# Fitting a minibinder to the helical face of a hydrolase

A tyrosine sits at the heart of this site, where the binder's second and third helices both lean on it. It belongs to the target, L-2-amino-thiazoline-4-carboxylic acid hydrolase from Nectriaceae. Every complex described here is a computed model, and every binding outcome is a prediction drawn from such models rather than a measurement.

Target sequence: MEEEAIKIMKELGDTKSSISRTVNYEFMAYMVAPYRVLKASGTSLPQIRRLLEDSLQRTLAWTSQLVREQLDSTPDAFKSLVQESKEKEQNFYVEPDFKLRRARDEPDSYRLEVHKCWYMDTLQRLDAREIGPSFCSFDRSWYDPIDPDRHGVKFTRPSTIAEGADRCRFNIDRVKKH

Starting binder, 70 residues: MSTSRRQYKKLARKLFEKAEDKGSPADERQLEIFEFAENFLDALIENEDISDEVIERMIRVFLRRLRRRQ

Folding the sequences together gives this model.
């Protein structure tokens, strides 16, 4: 059992990265280790993914509430979401770990593409690629709180690398409030 | 819920309460990671399809990680 954590750290090949990378590796370890234990016990992939996703959503419920409060309080939720995306693109999702493209950046429409994702690359190296969609459900914490009628903004994600596409596509659109 | 599963739930609760008390408020991601681990164990314990042996193994995995952060 002690060997499992050490094994994951060796497989990642990084013991002294930046603080941001260190926290990312620890998060991956806390998702991959349960996956390995459950898979070795014969637990089905759908059940493993359900357990991971339910636990992640439960954990992020308070974060989702904070996002909802921000959306409720801003005069322009579309602009707020795009600004937060751009800040994360600049400060967190940086090369060489991530490769991004702003395919559209207009007053009523924002299109962000992710061409390289460190999380999916890391799951592949850990032989845990099949839980990639469960990991991507982390993003529900910020998009589930969006109510198009209330906030005047709509989010869609028609494709992800985790589900086999060549890029993730993040779409934010201004829509009419009701 | 079986007697063993109630004991697992009490143990998990005590372990993560200790870790949360010692955690720094400045590391919100670390607190989320610990909360995820606790929520995962709760879901496992409540699932009748998961054997006690798997639950015990999972508890030991998370316990080792918590102890190393001391």
């Amino acid at each position: 059992m002690e060997e499992e954590a050490i094994k994951i750290m060796k497989e990642l090949g990084d013991t002294k990265s930046s603080i941001s990378r260190t926290v990312n590796y620890e998060f991956m370890a806390y998702m991959v280790a349960p996956y390995r234990v459950l898979k070795a016990s014969g637990t089905s992939l759908p059940q493993i993914r359900r357990l991971l996703e339910d636990s992640l959503q439960r954990t992020l419920a308070w974060t989702s509430q904070l996002v909802r409060e921000q959306l409720d309080s801003t005069p322009d939720a579309f602009k707020s979401l795009v600004q937060e995306s751009k800040e994360k693109e600049q400060n967190f999702y940086v090369e060489p770990d991530f490769k991004l493209r702003r395919a559209r950046d207009e007053p009523d429409s924002y299109r962000l593409e992710v061409h390289k994702c460190w999380y999916m690359d890391t799951l592949q190296r850990l032989d845990a690629r099949e839980i990639g969609p469960s990991f991507c459900s982390f993003d529900r914490s910020w998009y589930d709180p969006i109510d198009p009628d209330r906030h005047g903004v709509k989010f869609t994600r028609p494709s992800t690398i985790a589900e086999g596409a060549d890029r993730c596509r993040f779409n934010i659109d201004r829509v009419k409030k009701h | 819920m079986s007697t063993s599963r109630r004991q697992y739930k009490k143990l998990a609760r005590k372990l993560f309460e200790k870790a949360e008390d010692k955690g720094s408020p400045a590391d919100e991601r670390q607190l989320e990671i610990f909360e995820f681990a606790e929520n995962f164990l709760d879901a496992l314990i409540e699932n009748e399809d998961i054997s006690d042996e798997v639950i015990e193994r999972m508890i030991r995995v998370f316990l080792r990680r918590l102890r190393r952060r001391q």

Each mutant changes the binder and is compared with the reference, the best design so far. Changes carry forward only when a mutant becomes the reference.

## Helix 2 and its surroundings

What happens with Q30→E/E32→Y/I50→L/L66→E? Predicted binding is far weaker. In the reference, Q30 and E32 on helix 2 hydrogen-bond to the target's E26 and T63, while loop residue I50 and helix 3 residue L66 only graze the surface. The mutant cannot be placed reliably on the target. An acid facing target E26 may be repelled, but no single change can be blamed.

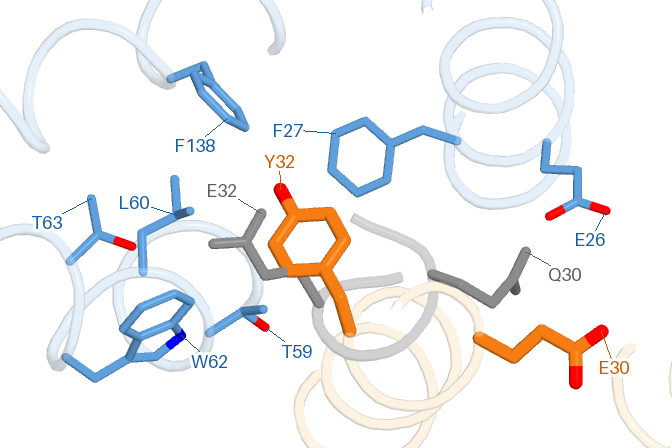
E32→Y and Q30→E, with old side chains gray, new ones orange, and target E26, F27, T59, L60, W62, T63 and F138 blue. Throughout, dashed lines are the polar contacts of just the one model drawn; the text counts only contacts that most of the models share.

What about F40→L, on helix 2? Predicted binding is stronger, and this mutant becomes the reference. Leucine keeps the ring's contacts with target P34, L51 and S55 but gives up L38 and L52. Perhaps a smaller hydrophobic side chain settles more easily between these target helices.

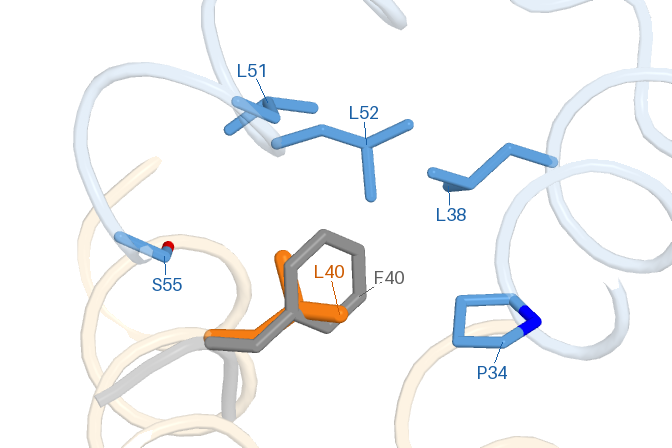
F40→L among target P34, L38, L51, L52 and S55.

How does the loop take I50→Q? Predicted binding is about the same. Isoleucine brushes target L38, T43, Q47 and L51, and glutamine only L38, so this position seems to bear little load.

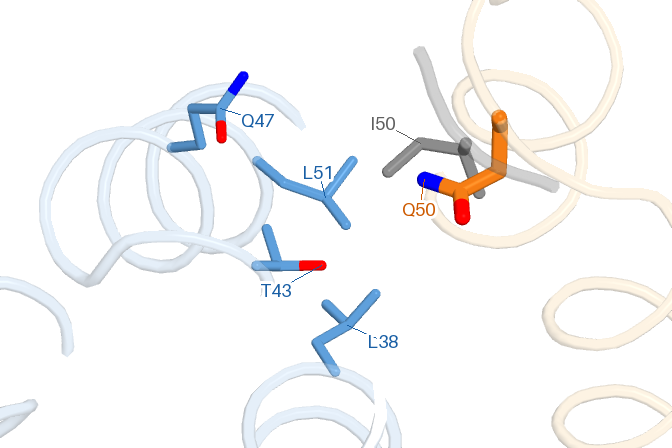
I50→Q beside target L38, T43, Q47 and L51.

What follows from E32→N/F36→Y/V61→N/R64→Y, spanning helices 2 and 3? Predicted binding weakens. N32 loses the hydrogen bond to target T63, while Y36 adds contact with target Y30. N61 trades packing against target M1 and E2 for hydrogen bonds to the backbone of E4 and A5, and Y64 shifts from target E2 to E3, keeping I6. Either asparagine could be costly, though neither is tested alone.

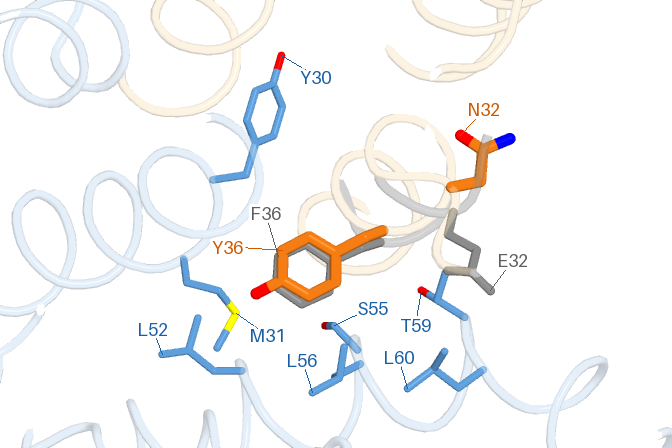
F36→Y and E32→N with target Y30, M31, L52, S55, L56, T59 and L60.

And F36→Y/R60→Q? Predicted binding hardly moves. Tyrosine preserves the ring's packing against target M31, S55, L56 and T59, and also reaches target Y30, hydrogen-bonding to its backbone. Position 60 on helix 3 has no lasting contact either way. The hydroxyl appears tolerated, which suggests the previous loss involves the other changes.

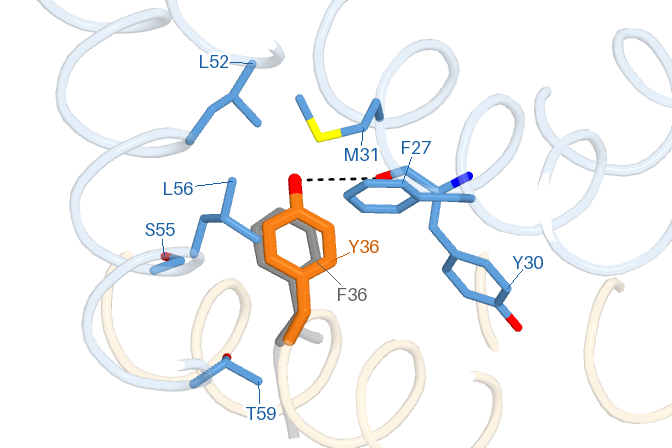
F36→Y amid target F27, Y30, M31, L52, S55, L56 and T59.

## The end of helix 3 and the edge of helix 2

Where does R64→E/R68→K lead? It gives stronger predicted binding and a new reference. R64 lies against target E2 and I6, and R68 against I6, yet neither replacement holds a steady contact. The contacts do not explain this gain.

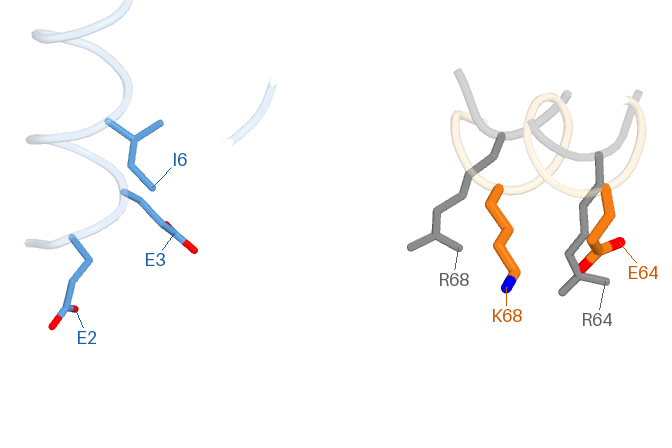
R64→E and R68→K near target E2, E3 and I6.

What does D42→E do on helix 2? It leaves predicted binding much as it is. The longer acid forms a salt bridge with target R58, which aspartate scarcely reaches. Water competes for exposed charges, which may be why the pair earns so little.

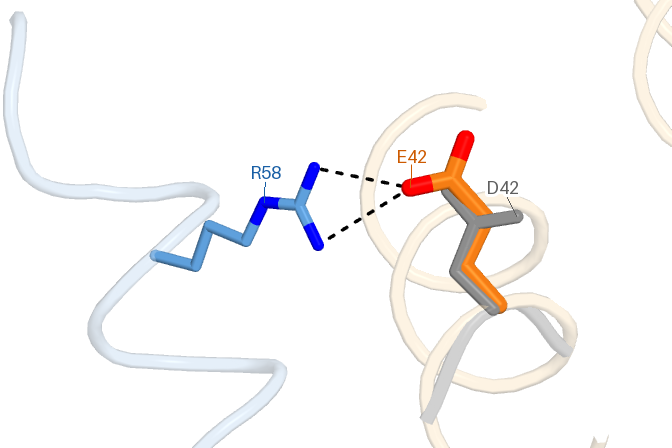
D42→E next to target R58.

How does R65→L fare on helix 3? Predicted binding strengthens, so leucine joins the reference. It retains arginine's contacts with target A29 and Y30 and adds A5 and M9. This largely nonpolar patch probably suits a compact hydrocarbon better than a long, charged side chain.

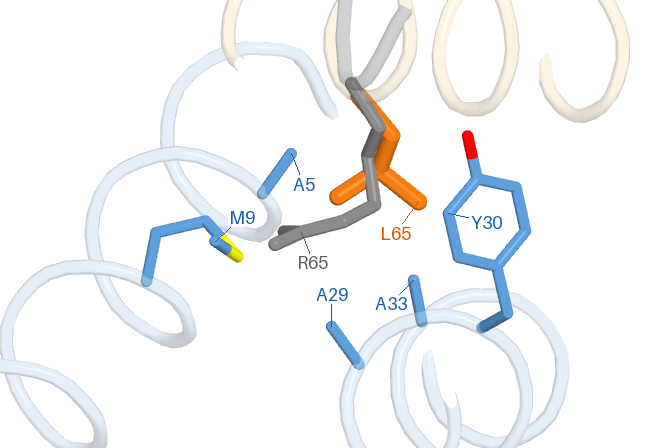
R65→L with target A5, M9, A29, Y30 and A33.

## Along helix 2 to the loop

What comes of F36→L? Weaker predicted binding is the result. Leucine still meets target M31, S55, L56 and T59, but exchanges L52 for F27 and loses the backbone hydrogen bond to T59. Binder L40 also slips away from target P34 and L51. Since tyrosine is tolerated here, an aromatic ring may be what seats the helix.

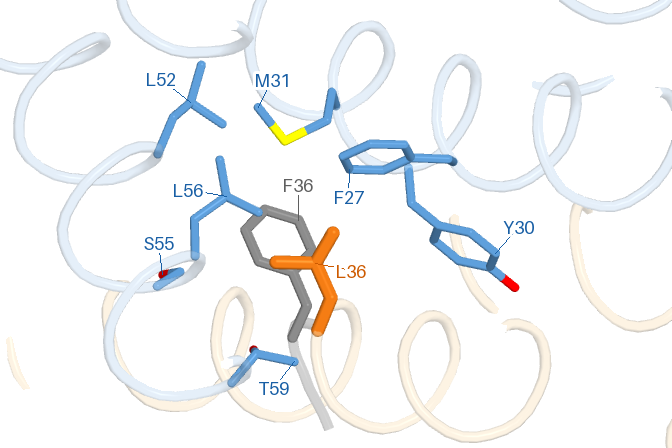
F36→L among target F27, Y30, M31, L52, S55, L56 and T59.

And N47→S, in the loop? Predicted binding is essentially unchanged. Asparagine only skims target Q47 and L51, and the shorter serine skims Q47 alone, so little seems to be at stake.

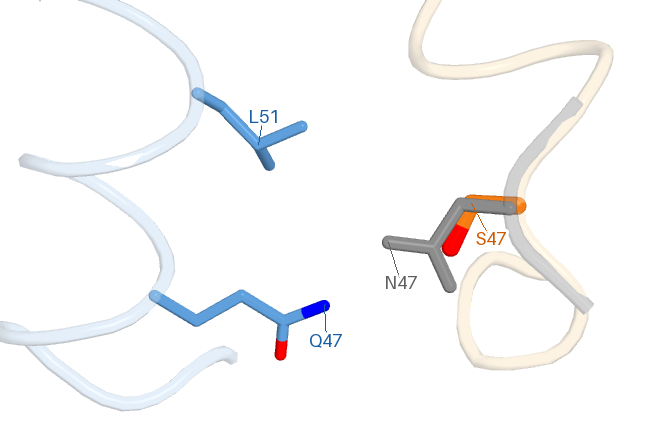
N47→S near target Q47 and L51.

What about A43→N/V54→A, on either side of the loop? Predicted binding stays level. Where alanine hardly meets the target, N43 hydrogen-bonds to its S55 and R58, while A54 remains at the fringe of target V37 and S41. The new bonds may merely replace bonds to water.

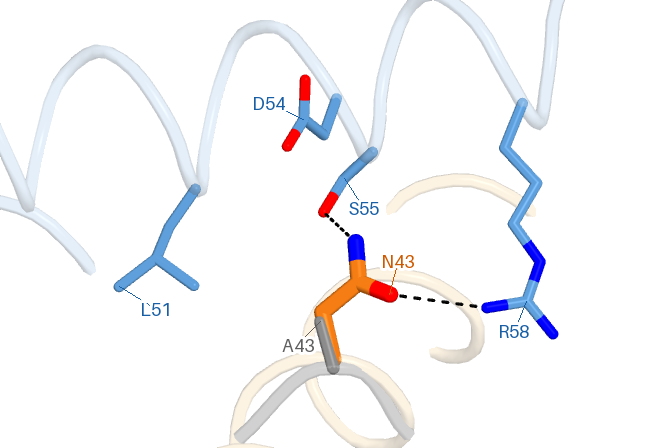
A43→N facing target L51, D54, S55 and R58.

How does A43→L compare? Predicted binding is similar to that of the reference. Leucine rests on target D54, S55 and R58, and binder E46 gains a salt bridge to R58. Meanwhile binder E35 loses contact with target T59, and binder L65 with target M9. This polar rim may offer leucine little reward.

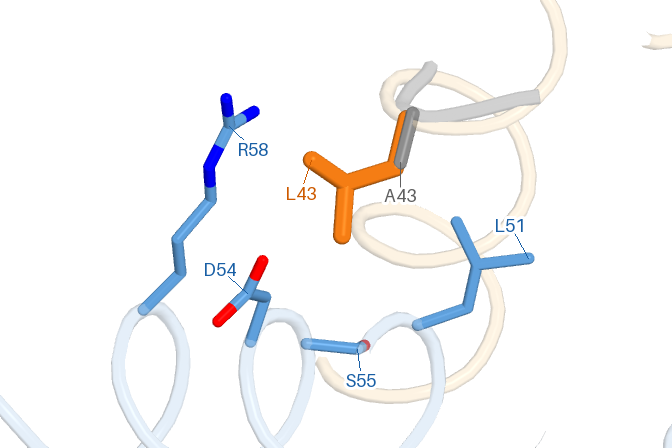
A43→L beside target L51, D54, S55 and R58.

What happens when E35→D shortens an acid on helix 2? Predicted binding holds steady. Both side chains lie against target T59, so the extra length appears dispensable.

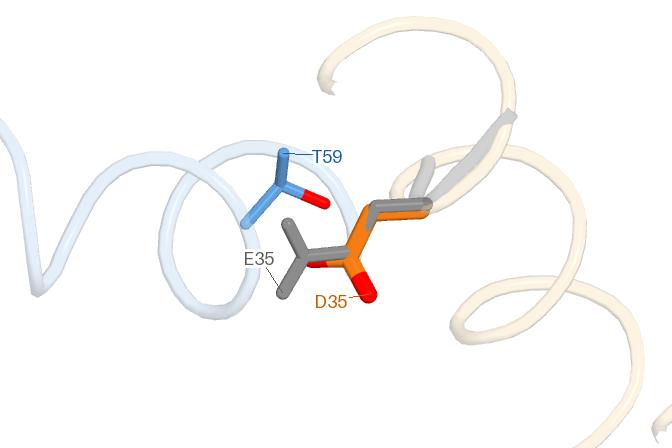
E35→D alongside target T59.

## Across the helices and their rim

What do we get from L11→I/Q30→I/R67→K/K68→L? Predicted binding is stronger, and all four changes enter the reference. On helix 2, I30 replaces a hydrogen bond to target E26 with packing against V23 and E26. On helix 3, K68 touches target I6 in the current reference, whereas L68 covers A5, I6 and M9. Position 11, on helix 1, and position 67 make no lasting contact before or after. Added nonpolar burial is a plausible cause, but the credit cannot be divided.

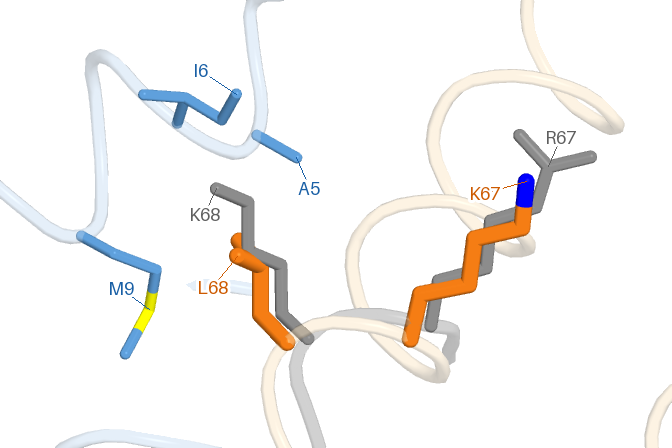
K68→L and R67→K with target A5, I6 and M9.

What does A43→L do in this new setting? Again, predicted binding is about the same. Leucine reaches target D54, S55 and R58, and the bridge from binder E46 to R58 returns, now without the earlier losses. More contact need not mean stronger predicted binding.

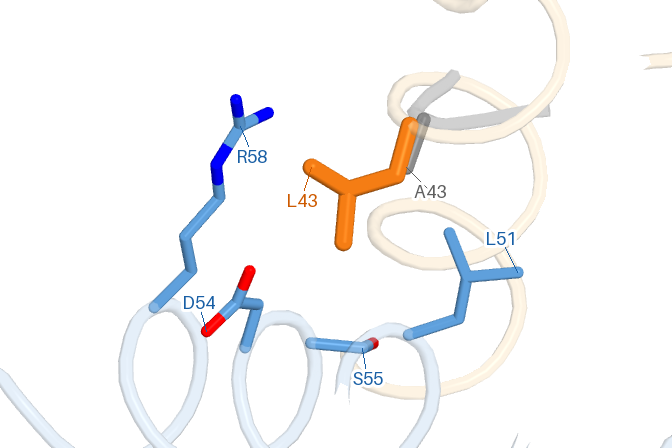
A43→L near target L51, D54, S55 and R58.

How about L65→Y on helix 3? Predicted binding comes out weaker. Tyrosine keeps target A5, A29 and Y30, adds M9 and A33, and hydrogen-bonds to the backbone of A29. However, binder V61 loses target E4 and A33, and binder I30 loses target E26. Like arginine, tyrosine may be too long and polar for this spot.

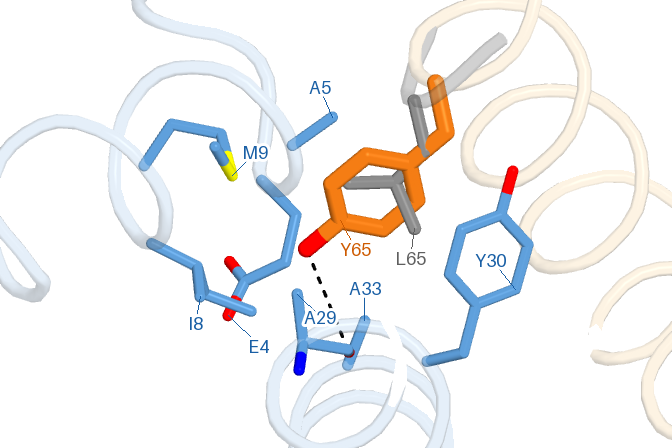
L65→Y amid target E4, A5, I8, M9, A29, Y30 and A33.

What does I50→Y bring to the loop? It makes no clear difference to predicted binding. The ring settles against target L38 in place of isoleucine's glancing contacts, while binder L40 loses target S55. As with glutamine, the position looks permissive.

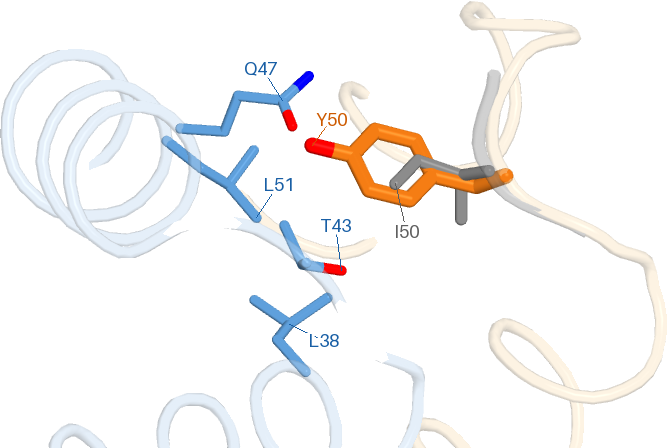
I50→Y with target L38, T43, Q47 and L51.

And L66→I, on helix 3? Predicted binding is little changed. Both isomers only graze target Y30, so their branching probably matters little.

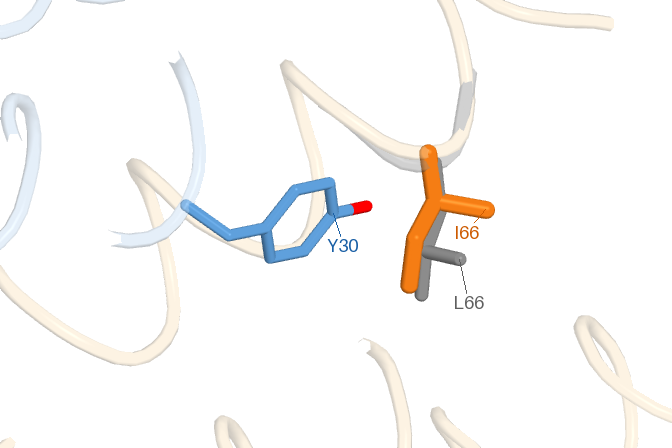
L66→I beside target Y30.

## The whole interface

The best design carries L11→I/Q30→I/F40→L/R64→E/R65→L/R67→K/R68→L. Its predicted binding is far stronger than that of the starting binder, and its interface is modeled with confidence.

Final sequence: MSTSRRQYKKIARKLFEKAEDKGSPADERILEIFEFAENLLDALIENEDISDEVIERMIRVFLELLKLRQ

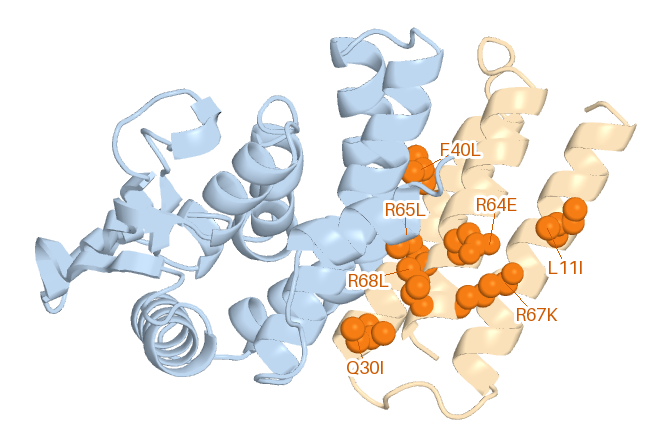
The final complex, with the target pale blue, the binder pale orange, and side chains that differ from the start as orange spheres.

So what does this target want? The predictions favor a largely nonpolar face spread across two helices. Binder I33, F34, A37 and F62 surround target Y30, and binder M58 and V61 meet target V37, although none of these is tested alone. The clearest preferences are an aromatic ring at binder position 36, leucine over phenylalanine at 40, and leucine at 65. Isoleucine at 30 and leucine at 68 are favored as part of a group, and glutamate at 64 as part of a pair, despite its ending up near the like-charged target E3. Binder E32 and N39 retain hydrogen bonds to target T63 and T59.

The predictions argue against leucine at 36 and against arginine or tyrosine at 65. Less certainly, they discourage an acid at 30 or the replacement of E32. Extra contacts from binder positions 42, 43 and 50, along the rim, bring no clear predicted gain.